A protein surface made largely of loops poses a mixed chemical problem: a partner must cover exposed nonpolar side chains without stranding the backbone and hydroxyl groups between them, which need hydrogen bonds. The site considered here belonged to the alkyl hydroperoxide reductase/thiol specific antioxidant/Mal allergen protein of Mucilaginibacter paludis, and its partner was a 79-residue minibinder. All structures were modeled, so every effect on binding is a prediction rather than a measurement.

Target sequence: MRRIALLNMRQLVLLLFSAATSMLGYAQQVKIITSNQLNSRFKKGEDTTYVVNFWATWCSPCIKELPSFEKLKKHNFIKPVRVILVSTDLRKKDLSYISAFVKKYHLTDDLYLLDEEPADYLSAISSKWTGSLPATLIIKPRKNNRAFYNRPLSYEELVSIIDAD

Starting binder: SEEERIKSYKAIYIGLKKLAVGKGDQKEVDELKKRISSPSIDPEFLKNLEQTVKDQLKQDPDHEVLKELQKILEERRKA

Backbone model:
Amino acid sequence: MRRIALLNMRQLVLLLFSAATSMLGYAQQVKIITSNQLNSRFKKGEDTTYVVNFWATWCSPCIKELPSFEKLKKHNFIKPVRVILVSTDLRKKDLSYISAFVKKYHLTDDLYLLDEEPADYLSAISSKWTGSLPATLIIKPRKNNRAFYNRPLSYEELVSIIDAD
Amino acid sequence: SEEERIKSYKAIYIGLKKLAVGKGDQKEVDELKKRISSPSIDPEFLKNLEQTVKDQLKQDPDHEVLKELQKILEERRKA
Repeated sequence: MRRIALLNMRQLVLLLFSAATSMLGYAQQVKIITSNQLNSRFKKGEDTTYVVNFWATWCSPCIKELPSFEKLKKHNFIKPVRVILVSTDLRKKDLSYISAFVKKYHLTDDLYLLDEEPADYLSAISSKWTGSLPATLIIKPRKNNRAFYNRPLSYEELVSIIDAD
Repeated sequence: SEEERIKSYKAIYIGLKKLAVGKGDQKEVDELKKRISSPSIDPEFLKNLEQTVKDQLKQDPDHEVLKELQKILEERRKA
């Protein structure tokens, strides 16, 4: 009699704890990054292609492109592809306004806010970056290739650039 | 030169972002207005600036400087 009651209470606590853990595991978190920290992500000799898209909540053309970058995550590439979304919005007291956009547009995985002045990050990302959005940096570390696009890119263009040698 | 063009466009973007958060003084406002009125600016860059100002005004509709910049950029587009 006591074993059944005790087991039920322990199972209930474990189920509540497990459910809470699962809810935390689905939360999409926007992290703070500097341009130096971002550049350090691209490990020399790595066979991964990095697709870094710079956007902002106020940039309508950027927001229209976000579904294309999310679609890349589901594309079957021969080599690994990592899509990294970096907001250039001004950092406010909290990140709730960016998190609201992340939720609304179903953004996933590598999500960052660039907490750095434009005078510092523009040249650190590309000497050709005027600060205009959208902008995309595509890096193939194994090929020593770093390509910068200060214009909108279609899904088809993105796939073509990624697949090019 | 292309390098000088990129440098000029960076200065416009940095100035715009500074004014959008209320940090610039009137001299910086006047300088930015002068820069965006220059006939040498590429139409594609002007289009990006106009969209940037329009989108920032959605978030801060009563920003008087951004309203003035929007008028200048609209007149540039129509000319």

Binder helix 1 lay against target L90, P118 to S123, and the loop around T130. Helix 3 covered target W58, S60 and P61 and reached S132 and L133. Each design was made from the reference, the best binder so far, and compared with it.

The first design combined Q56R and Q59E, and predicted affinity decreased sharply. Both binder glutamines had rested on target W58, and Q59 had also hydrogen-bonded to target T57. The variant could not be placed reliably. Charged groups may have been costly to shield from water beside the indole ring, but the effects of the two swaps could not be separated.

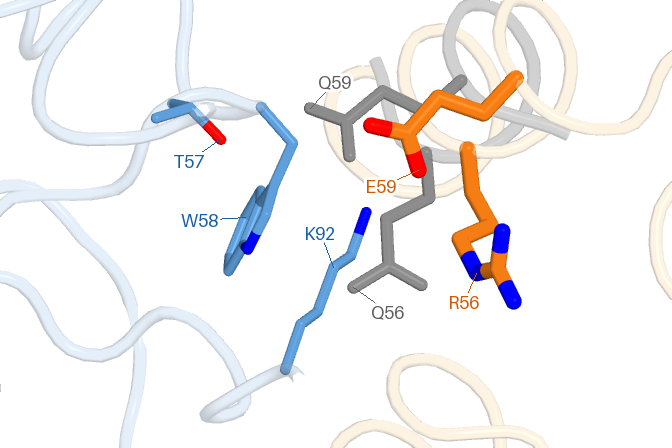
Q56R and Q59E overlaid on the earlier pose near target T57, W58 and K92, with old side chains gray, new ones orange and target residues blue. Throughout, dashed lines are the polar contacts of just the one model drawn; some don't hold up in repeat predictions, and the text doesn't count them.

Swapping K10N and Y13S together was predicted to diminish binding. On helix 1, K10 had lain against target L122, W129 and T130 and hydrogen-bonded to S123 and the S127 backbone, while binder Y13 had covered target P118 and G131. No dependable pose emerged, perhaps because the shorter side chains could not reach these partners.

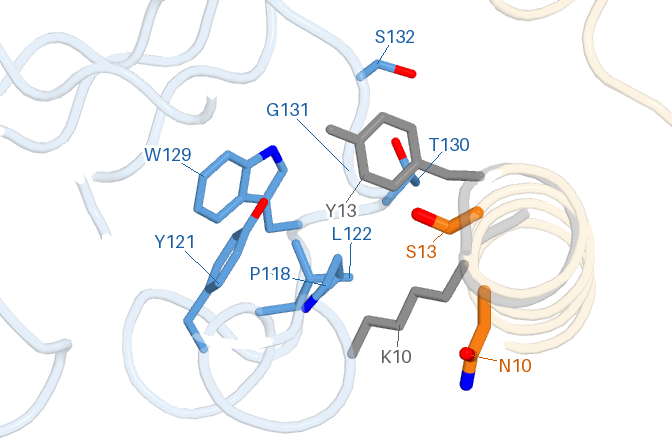
K10N and Y13S overlaid on the earlier pose near target P118, L122, W129, T130 and G131.

With Y13L alone, computed binding went down steeply. The tyrosine's contacts with target P118 and G131 gave way to an uncertain placement of the binder. Leucine is nonpolar, so hydrophobicity alone was apparently insufficient here.

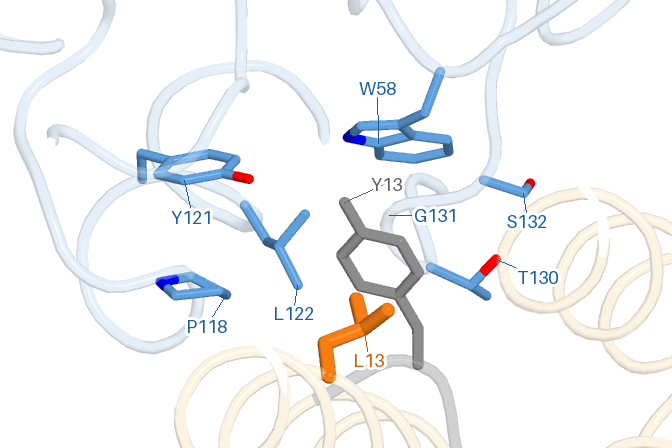
Y13L among target W58, P118, Y121 and T130 to S132.

The helix 3 swap N48V decreased predicted affinity. The asparagine had hydrogen-bonded to target S132 and the L133 backbone. A valine side chain can do neither, a plausible cause of the loss, although its own position was unresolved.

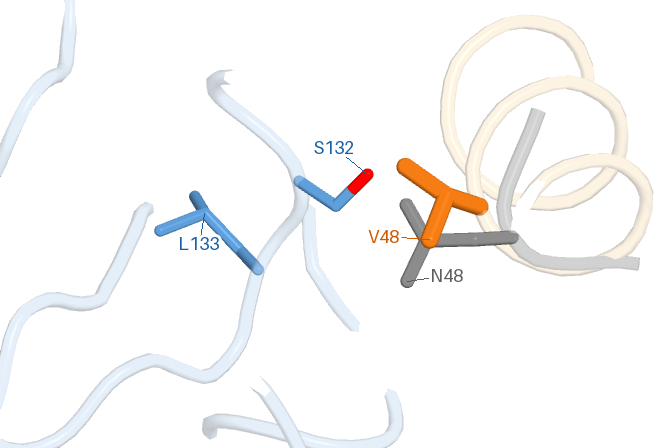
N48V overlaid on the earlier pose beside target S132 and L133.

Y13M was predicted to boost binding greatly, and this design became the reference. Where tyrosine had met target P118 and G131, methionine lay along T130, G131 and S132. Its flexible, unbranched chain may have followed the loop better than a rigid ring or a forked leucine could. The gain came even though binder I14 lost contact with target A119 and binder N48 lost its hydrogen bond to target S132.

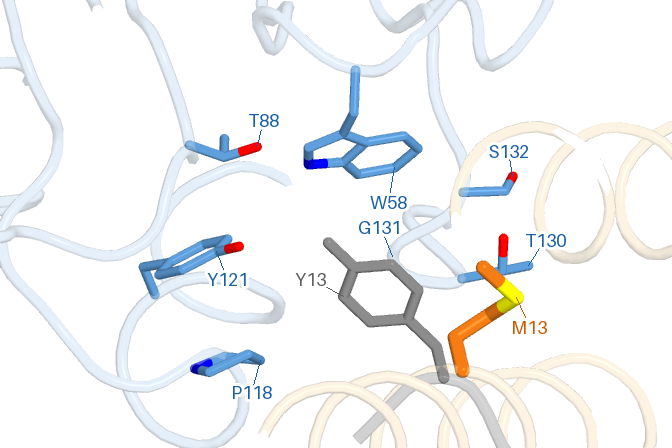
Y13M with target P118, T130, G131 and S132.

Computed binding went far down with K17G. In the new reference, this binder lysine had only grazed target T88, P118 and Y121, so its contacts explained little, and the variant had no trustworthy pose. Glycine may have destabilized helix 1, because its backbone gives up more freedom on folding than that of other residues.

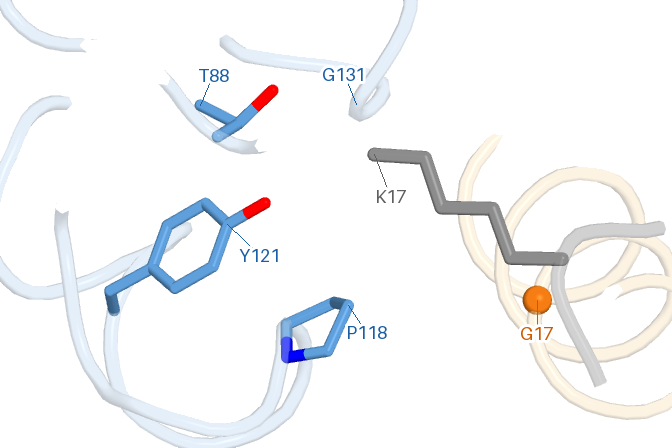
K17G overlaid on the earlier pose near target T88, P118, Y121 and G131.

Pairing I6D with K58T brought a large decrease in predicted affinity. Binder I6 had leaned on target K128, whereas binder K58 had scarcely reached target S60. Aspartate might seem a natural partner for lysine, but it cannot cover lysine's hydrocarbon stem as isoleucine can. With two swaps and no settled pose, that explanation remained tentative.

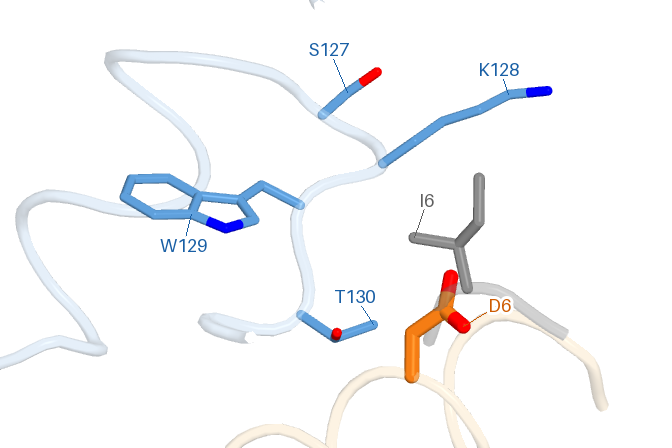
I6D beside target S127, K128, W129 and T130.

N48T was predicted to diminish binding. The asparagine's hydrogen bond to the target L133 backbone disappeared, and threonine only brushed target S132. Like valine before it, threonine branches close to the helix and lacks an amide, suggesting that this position needed a polar group with the proper reach.

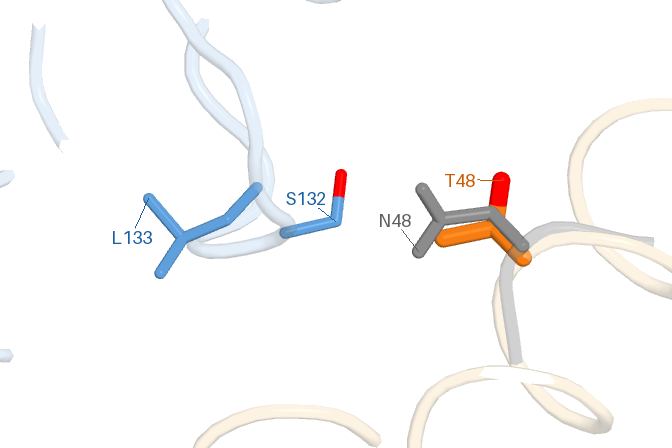
N48T next to target S132 and L133.

After V21I, computed binding stayed about level, and the reference was kept. Valine had sat against target L90, while isoleucine made only glancing contact with it. The extra carbon evidently added no useful packing in this model.

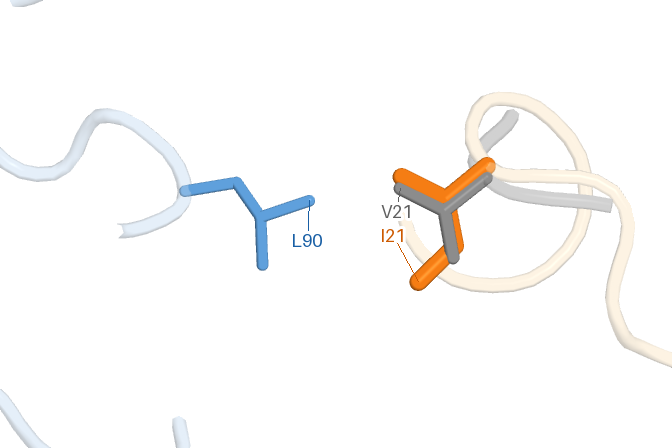
V21I facing target L90.

The next design carried M13Y and F45M, and predicted affinity decreased markedly. Binder M13 had lined target T130 to S132, and F45 on helix 3 had just skimmed target T130. The new arrangement was uncertain. Undoing the favorable methionine swap could account for a loss, though F45M may have contributed.

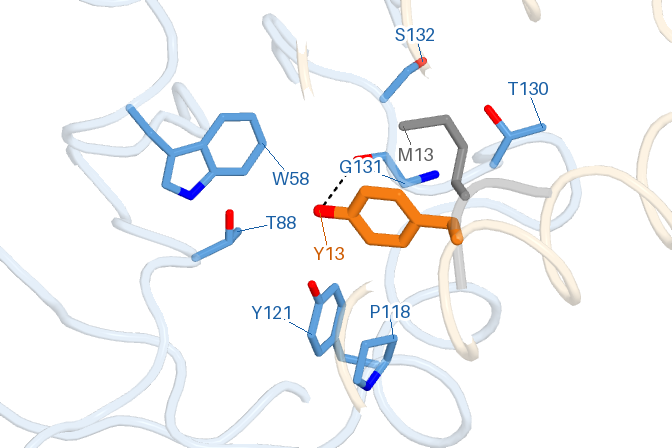
M13Y near target P118, Y121 and T130 to S132.

With Q56L, computed binding went up, and the swap joined Y13M in the reference. Both glutamine and leucine contacted target W58, but leucine probably suited the indole better, offering hydrocarbon with no amide to strip of water. On helix 1, K17 also gained contact with target W58 and a hydrogen bond to the G131 backbone, so part of the benefit may have been indirect.

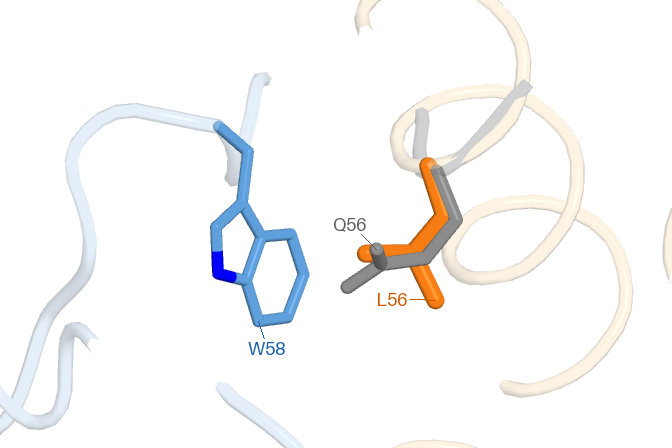
Q56L against target W58.

D55Y was predicted to diminish binding severely. The binder aspartate had touched target W58 and S60, hydrogen-bonding to both the side chain and backbone of the serine. Tyrosine kept W58 but turned to target L90 and its backbone as the pose shifted. Binder I6, K10 and I14 gained contacts, while M13 lost target T130 and binder K17 lost target W58 and G131. The gains apparently could not replace a compact carboxylate anchor and the alignment that came with it.

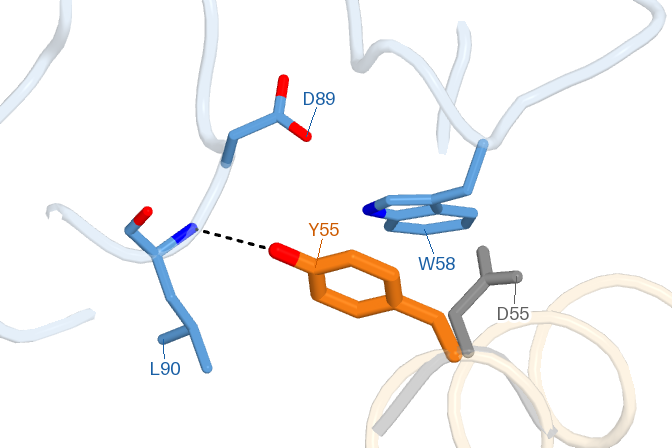
D55Y near target W58, D89 and L90, with the old binder overlaid on the new pose.

K10R and V21I together increased predicted affinity, and both entered the reference. Arginine preserved lysine's contacts with target L122, T130 and S123 and added hydrogen bonds to the backbone of S126 and W129, a task suited to its broad guanidinium group. Binder I21 met target L90 as valine had, and binder M13 lost contact with target T130. Since V21I alone had been neutral in an earlier reference, arginine was the likelier source of the gain, although it was never tried separately.

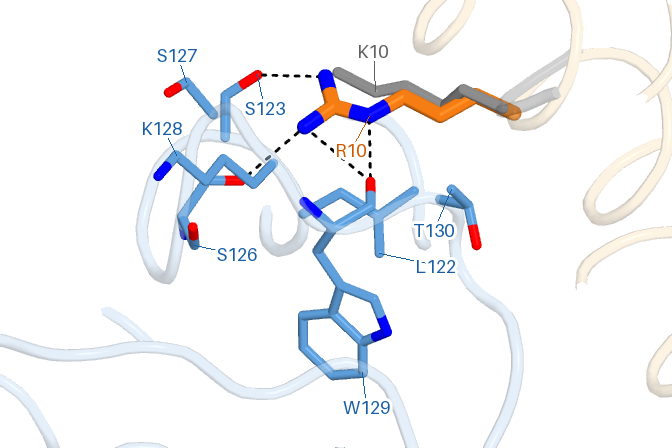
K10R with target L122, S123 and S126 to T130.

Computed binding went down with R10S. The binder adopted a different pose, in which serine touched target S132 and hydrogen-bonded to the L133 backbone. Serine was presumably too short to sustain arginine's network with target S123, S126 and W129, which may have helped orient helix 1.

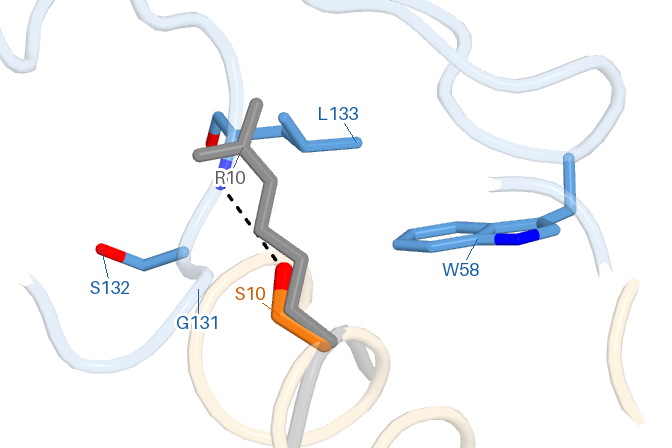
R10S near target W58, G131, S132 and L133, with the old binder overlaid on the new pose.

When Y9N was combined with K17D, predicted affinity decreased greatly. Binder position 9 still contacted target T130, though without its aromatic ring. Binder D17 gave up lysine's hold on target W58 and G131 and settled against P118, close to the negatively charged target E117. Binder I14 also traded target P118 for A119. Repulsion between the carboxylates was a plausible cause, but the share due to Y9N was unknown.

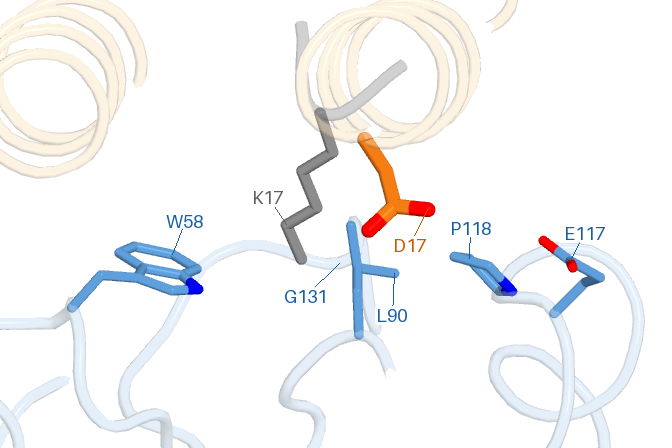
K17D among target W58, E117, P118 and G131.

I14V left predicted affinity essentially unchanged and was not carried forward. Isoleucine had rested on target P118, while the smaller valine lay at the edge of contact with P118 and L122. That packing therefore seemed to contribute little.

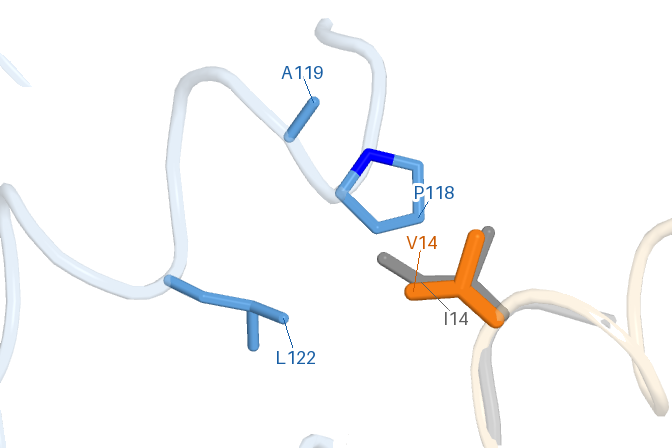
I14V beside target P118, A119 and L122.

The best design overall carried K10R, Y13M, V21I and Q56L. Its interface was modeled with confidence, and its predicted affinity was far above that of the starting binder.

Final binder: SEEERIKSYRAIMIGLKKLAIGKGDQKEVDELKKRISSPSIDPEFLKNLEQTVKDLLKQDPDHEVLKELQKILEERRKA

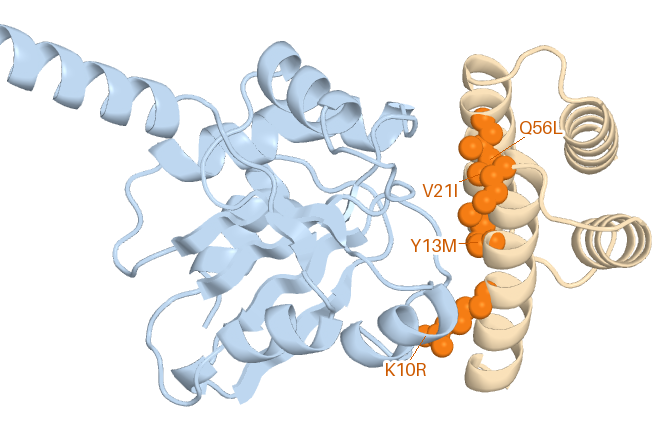
The final complex, with the target pale blue, the binder pale orange and the side chains changed by K10R, Y13M, V21I and Q56L as orange spheres.

On binder helix 1, the predictions favored long, adaptable side chains: arginine at 10 to hydrogen-bond with target S123 and the nearby loop backbone, methionine at 13 to follow target G131 and S132, and lysine at 17 to span target W58 and G131. Binder I6 and Y9 supplied flanking contacts, although neither was changed alone, and positions 14 and 21 accepted either valine or isoleucine.

On helix 3, they favored leucine at 56, which joined binder T52, D55 and Q59 around target W58. Polar anchors completed the fit, with aspartate at 55 for target S60 and asparagine at 48 for the target L133 backbone. The predictions argued against leucine at binder position 13, serine at 10, glycine at 17, short branched residues at 48 and tyrosine at 55. Less certainly, because the swaps came in pairs, they also disfavored charges at 56 and 59, aspartate at 6, and an acidic side chain near target E117.